The target is a bacterial DUF1007 domain-containing protein.

Target sequence: MLKKITFLSLLLSLFIAPISYAHFHYEINSTATLQANKKNQLTGVAMSWVYNEEVSGIMLRAGRPLNALAKDIMKDLLALDYFTRLEFNGKKVLTKKVSQYSLEKITQNKQNLLKLNLVLPLKSPLYLQGNNTLRIIHTDAGASATLFYRNSNHLILGKFASFCTPKVKAIKGFENGEAPEIVNINCTAK

Starting minibinder sequence: DEEREEYRRARENFPFMLYALPEEERERYERELSFLSDEEAYEAFFRRFYRRFEEVVARRRRR

Co-folded model of the target and the binder:
Amino acid sequence: MLKKITFLSLLLSLFIAPISYAHFHYEINSTATLQANKKNQLTGVAMSWVYNEEVSGIMLRAGRPLNALAKDIMKDLLALDYFTRLEFNGKKVLTKKVSQYSLEKITQNKQNLLKLNLVLPLKSPLYLQGNNTLRIIHTDAGASATLFYRNSNHLILGKFASFCTPKVKAIKGFENGEAPEIVNINCTAK
Amino acid sequence: DEEREEYRRARENFPFMLYALPEEERERYERELSFLSDEEAYEAFFRRFYRRFEEVVARRRRR
């Protein structure tokens, strides 16, 4: 038994039925930046999601203003918790609705791509310094979208870099190209 | 050849094409998709959807 859940994480506000005969799979290249306040507490995770050439081309071809398109995408993402779960020392970190986002056209390798920028705020700031681990987990319940950091260079720690180290690891047991990644940000006292 | 490849790419990225449509129309297509039972039904559905998508894109280019 394999439930082929139709990809609806960017498109549908309603629960979708599995469609085993229509399989959609999308890769999204992600970069994350930890945001800090003046007290060196973590306040949010700013992310840039770059869609591949095929997806970007289709969205651009639709001919809608990018801000209108972004609103529809963000409405769908809200219903799916932005594909993002944060854990601090094994406990879920509460987050708030994204209010800072944009969708822009960029050029990479002579291709026009769409980049979605969003800032996922924490409900309460966190002190990362000390023997602590922050985890970032991206999952799409529909199993259509996979977010990749590829390596730790795409985790920008800023002020936290002096006492935290990022590590990106693919989850075992998944098919190639569909394995989600876990980001561990491991911190020390100094 | 070029049209065939464009149709193939569109079919593979169907969920993102839904963003071309107004929300109410997207929801109707999403509901119809949820009732499909086989590949033949999906192909017929997608051909009808693809014509609608092309109409919307063309109208926007003309204003």

All structures and outcomes described here are computed predictions, and none comes from an experiment.

## Mutant 1

What does Pro15→Asp do in the binder's first helix?

Result: The substitution is predicted to be deleterious. Pro15 rests against target Phe24, whereas the mutant has no reliable pose. A carboxylate may be a poor partner for that ring. The starting design remains the baseline.

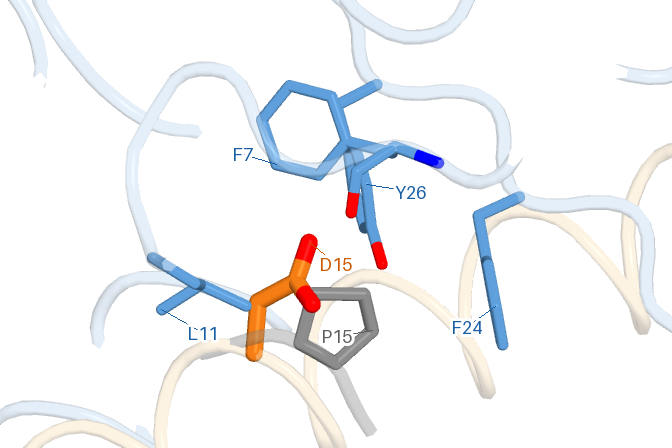
Pro15→Asp overlaid on the earlier pose near target Phe24 and Tyr26, with the old side chain gray, the new one orange and target residues blue. Throughout, dashed lines are the polar contacts of just the one model drawn; the text goes by what most predictions agree on, which may be fewer bonds.

## Mutant 2

How does the binder fare with Leu18→Met + Glu23→Asp?

Result: It is predicted to bind worse, so neither substitution is kept. Leu18 has no lasting target contact, but Glu23, in the second helix, forms a salt bridge with target Lys75. The mutant's placement is uncertain. The shorter Asp might not reach the lysine, though the two effects cannot be separated.

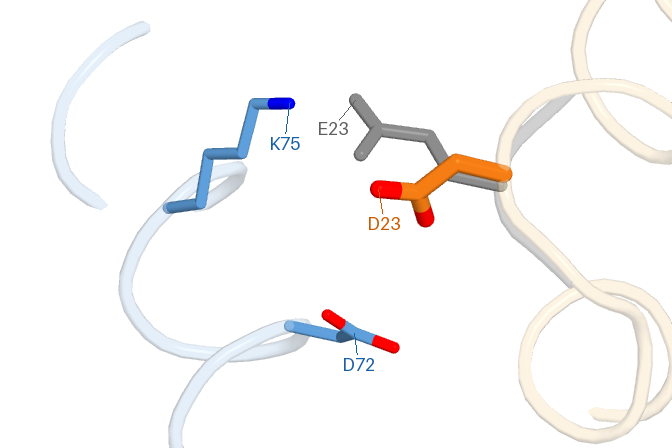
Glu23→Asp with target Asp72 and Lys75.

## Mutant 3

What follows from Met17→Phe in the first helix?

Result: The modelled interface improves, and this becomes the baseline. Both side chains lie against target Ile58, but the rigid ring may cover it better. The gain comes despite a shift in pose that costs binder Glu6 its salt bridge with target Arg61.

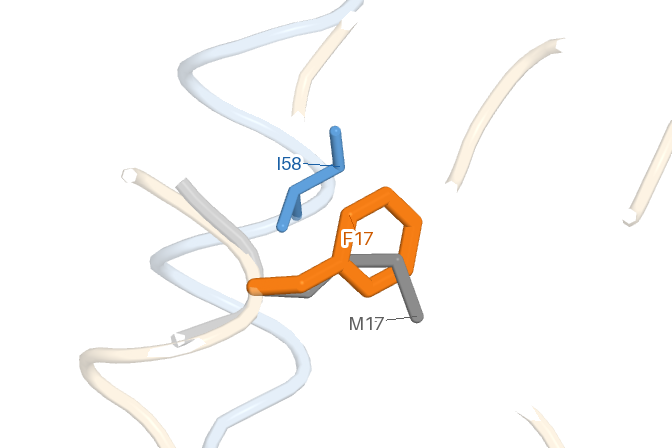
Met17→Phe beside target Ile58.

## Mutant 4

How does Phe14→Ile affect the same helix?

Result: By the model, the mutant is less likely to bind. Phe14 packs against target Phe24, while Ile yields no dependable pose, suggesting that hydrophobicity alone is insufficient here. Phe14 stays.

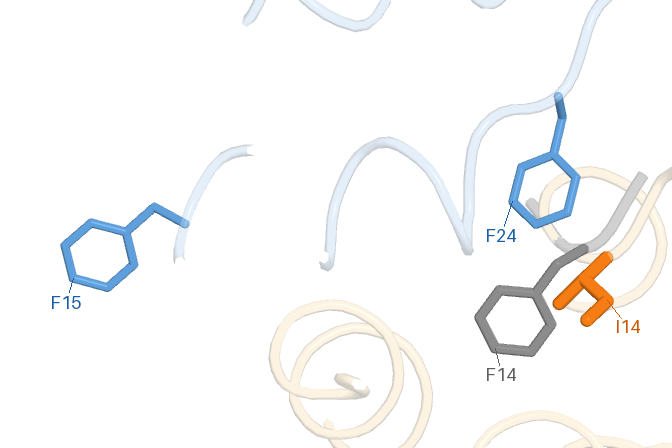
Phe14→Ile with target Phe15 and Phe24.

## Mutant 5

What about a larger ring, Phe14→Trp?

Result: The modelled interface deteriorates, and the baseline stands. The binder shifts, and Trp only grazes target Phe24. The site seems to select for ring size and shape as well as aromatic character.

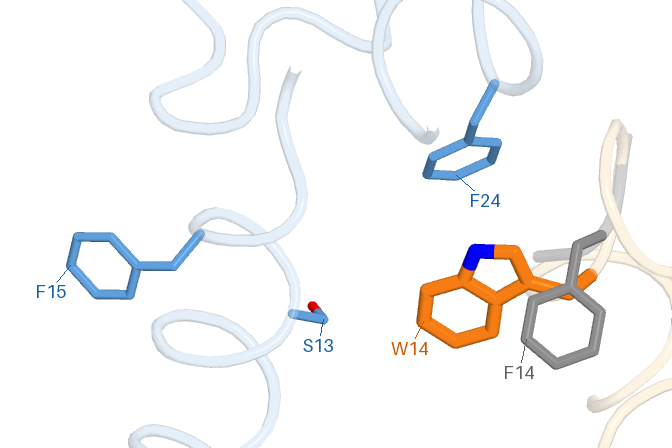
Phe14→Trp with target Ser13, Phe15 and Phe24.

## Mutant 6

What is the effect of Pro15→Val?

Result: Binding is predicted to be worse, and Val is dropped. In this baseline Pro15 touches target Leu12 and Phe24, but the mutant cannot be placed with confidence. Another small nonpolar side chain is apparently not enough to replace it.

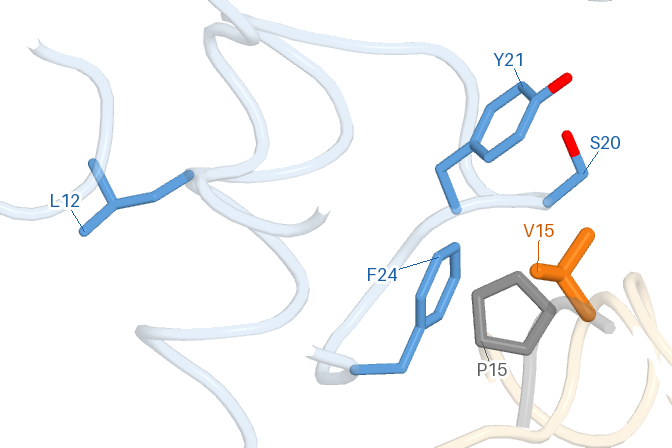
Pro15→Val with target Leu12, Tyr21 and Phe24.

## Mutant 7

How does the model respond to Phe14→Arg?

Result: It predicts a strongly deleterious effect. A flexible cation replaces the ring that meets target Phe24, and no trustworthy pose emerges. Phe, which is retained, appears to fit best of the side chains tried here.

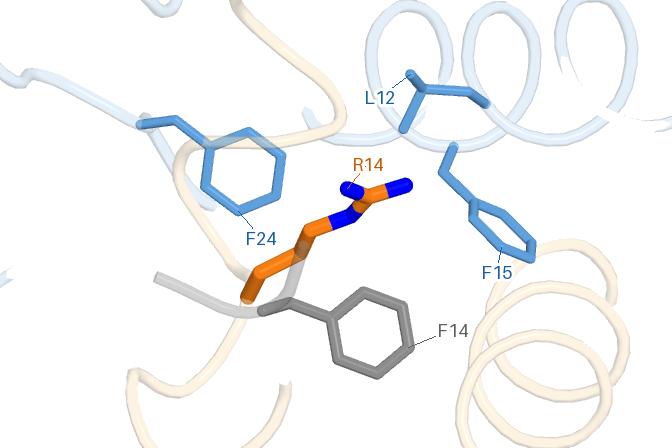
Phe14→Arg overlaid on the earlier pose, with target Leu12, Phe15 and Phe24.

## Mutant 8

What happens when Tyr19→Phe removes a hydroxyl from the first helix?

Result: The mutant is predicted to bind far worse and is discarded. Tyr19 nestles among target Leu69, Asp72, Ile73 and Asp76, hydrogen bonding to Asp76 and making a backbone hydrogen bond with Arg64. Phe keeps the ring yet gives no reliable pose, so the hydroxyl probably anchors this region.

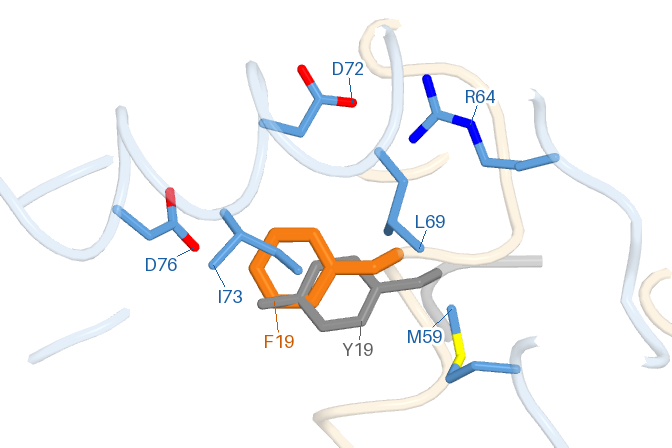
Tyr19→Phe among target Arg64, Leu69, Asp72, Ile73 and Asp76.

## Mutant 9

What comes of Pro15→Arg?

Result: The substitution is predicted to be beneficial and joins the baseline. Proline's packing with target Leu12 and Phe24 gives way to a glancing contact with target Asp76. Attraction to that acid could explain why Arg helps where Asp and Val do not, though the contact is slight.

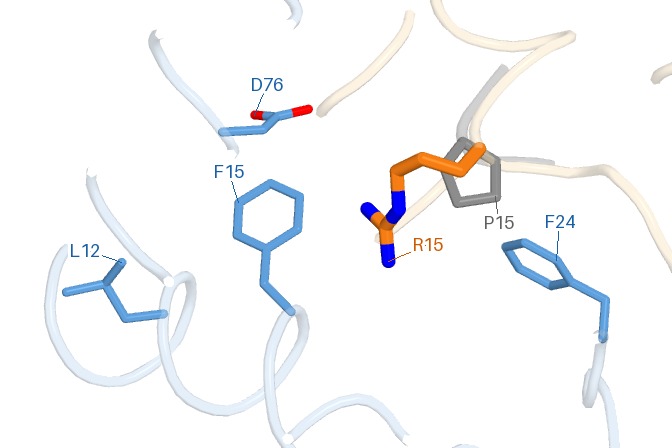
Pro15→Arg with target Leu12, Phe24 and Asp76.

## Mutant 10

What does the charge reversal Arg9→Glu do in the first helix?

Result: The modelled interface deteriorates sharply, so Arg9 stays. It sits near the like-charged target Arg61, and an acid might seem a better match, yet the mutant has no dependable pose. The contacts do not explain this.

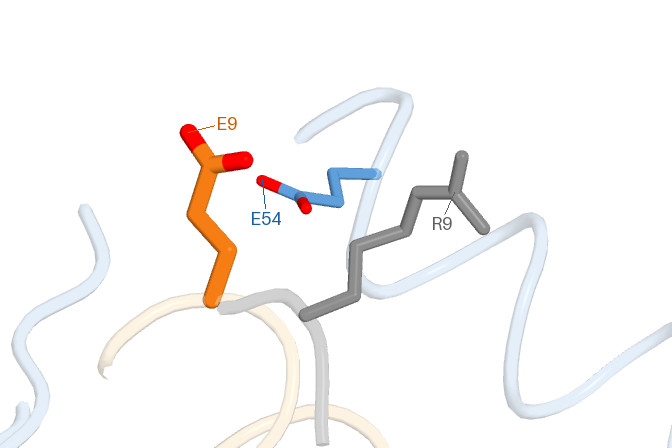
Arg9→Glu overlaid on the earlier pose, with target Glu54.

## Mutant 11

How does Asp38→Ile fare in the loop before the third helix?

Result: The model makes binding much less likely, and the baseline is unchanged. Asp38 has no persistent target contact, so the mutant's uncertain placement lacks a direct explanation. A branched hydrophobe may disturb the loop itself.

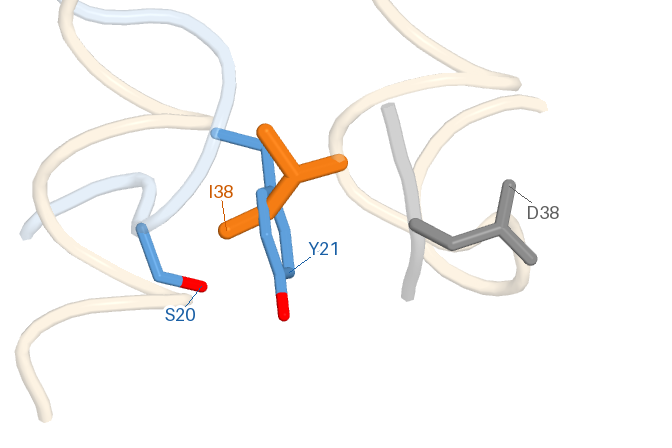
Asp38→Ile overlaid on the earlier pose, near target Ser20 and Tyr21.

## Mutant 12

What does Phe49→Leu bring to the third helix?

Result: The mutant is predicted to bind better and becomes the baseline. Neither side chain steadily touches the target. Elsewhere, binder Phe53 gains packing on target Ile58 and Ala62, binder Val57 loses Ala62, and binder Phe14 regains a lapsed contact with target Phe24. The smaller Leu may let the helices settle differently.

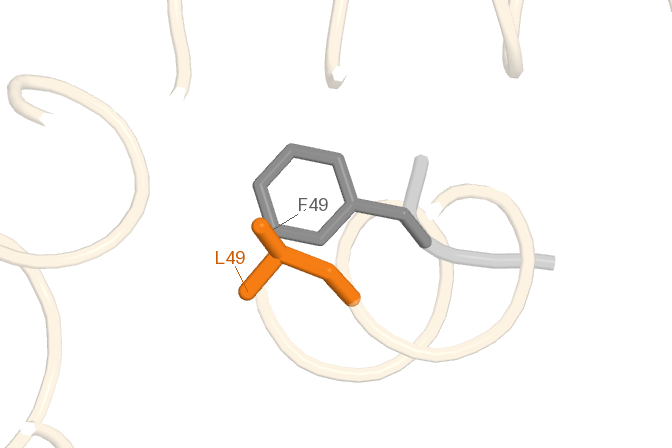
Phe49→Leu, with no target residue near enough to draw.

## Mutant 13

What is the outcome of Glu12→Arg + Asn13→Tyr in the first helix?

Result: The modelled interface improves, and both enter the baseline. Glu12 lies near the like-charged target Glu54, whereas Arg12 packs against target Phe24 and hydrogen bonds to the backbone of target His25. Tyr13 gives up asparagine's hydrogen bond to Glu54 but adds target Val55 to its packing on Glu54 and Ile58. The pose moves, and binder Phe14 leaves Phe24. Charge relief and broader packing may both help, but neither substitution is tested alone.

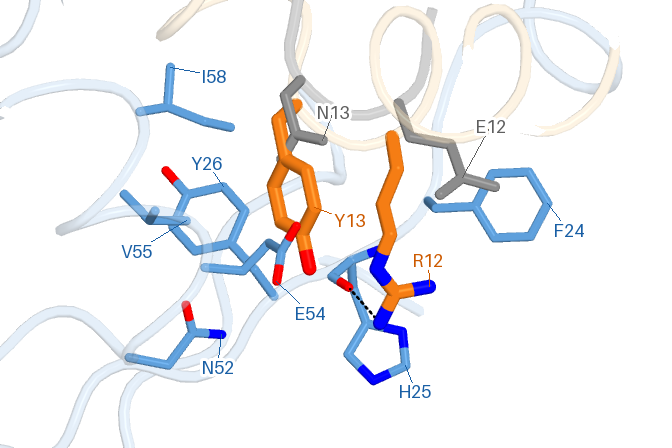
Glu12→Arg + Asn13→Tyr with target Phe24, His25, Glu54, Val55 and Ile58.

## Mutant 14

What does Glu5→Arg do near the binder's N-terminus?

Result: It is predicted to be neutral and is not adopted. The pose shifts, but neither side chain holds a target contact, so charge seems to matter little here.

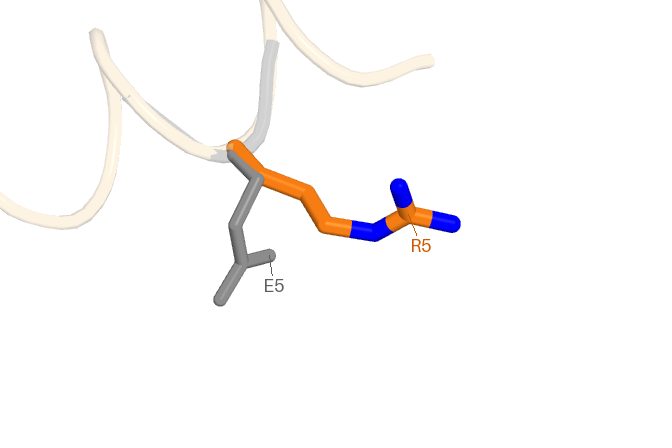
Glu5→Arg, with no target residue within drawing range.

## Mutant 15

How does Phe53→Glu affect the third helix?

Result: Predicted binding is far worse, so Phe53 remains. Its ring lies across target Ile58, Arg61 and Ala62, while the mutant has no credible pose. Any attraction between Glu and Arg61 apparently cannot repay the lost nonpolar packing.

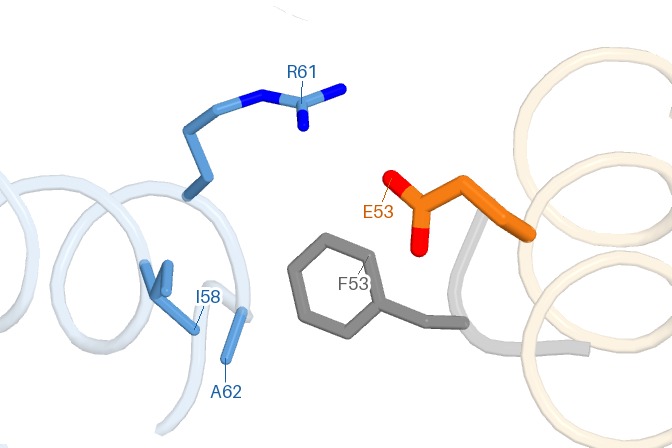
Phe53→Glu overlaid on the earlier pose, with target Ile58, Arg61 and Ala62.

## Mutant 16

What follows from Asp38→Ser in the loop?

Result: The prediction is essentially unchanged, and the baseline stays. The pose shifts, with neither residue steadily contacting the target. Since Ser is tolerated and Ile is not, a small polar side chain may matter more than the charge.

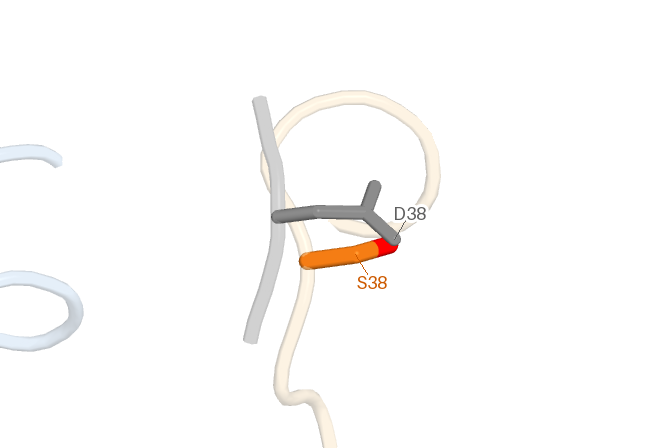
Asp38→Ser, with no target residue close enough to show.

## What the predictions favor

The best design is mutant 13, carrying Glu12→Arg + Asn13→Tyr + Pro15→Arg + Met17→Phe + Phe49→Leu. Its modelled interface is confident, and it is predicted to bind far better than the start.

Final sequence: DEEREEYRRARRYFRFFLYALPEEERERYERELSFLSDEEAYEAFFRRLYRRFEEVVARRRRR

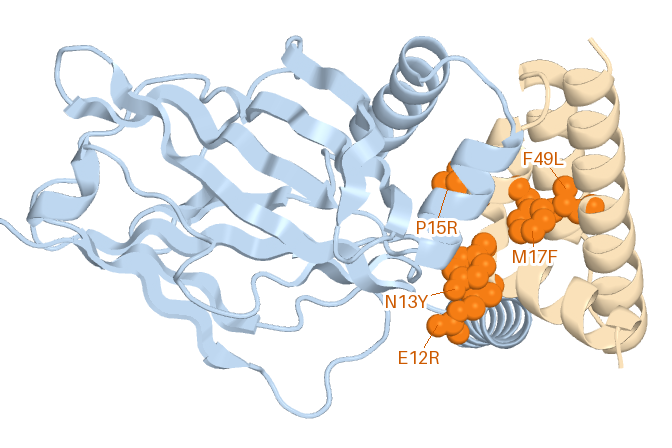
The final complex, with the target pale blue, the binder pale orange and the changed side chains as orange spheres.

The predictions favor aromatic side chains over the target's nonpolar helical surface. Binder Tyr13, Phe17 and Phe53 converge on target Ile58, while binder Phe16, never varied, packs against target Tyr26, Tyr51, Val55 and Met59. Binder position 19 needs tyrosine, whose hydroxyl can engage target Asp76.

Around this core, the model favors long charged side chains. Binder Arg12 meets target Phe24 and the His25 backbone. Binder Arg15, Glu23, Arg26 and Glu54 form salt bridges with target Asp76, Lys75, Asp72 and Arg61, respectively.

Away from direct contact, the predictions favor Leu at binder position 49, a small polar residue at 38, and keeping Phe14, although its target contact comes and goes. They argue against acids at 9, 15 and 53, Val at 15, Ile at 38, and removing the Tyr19 hydroxyl.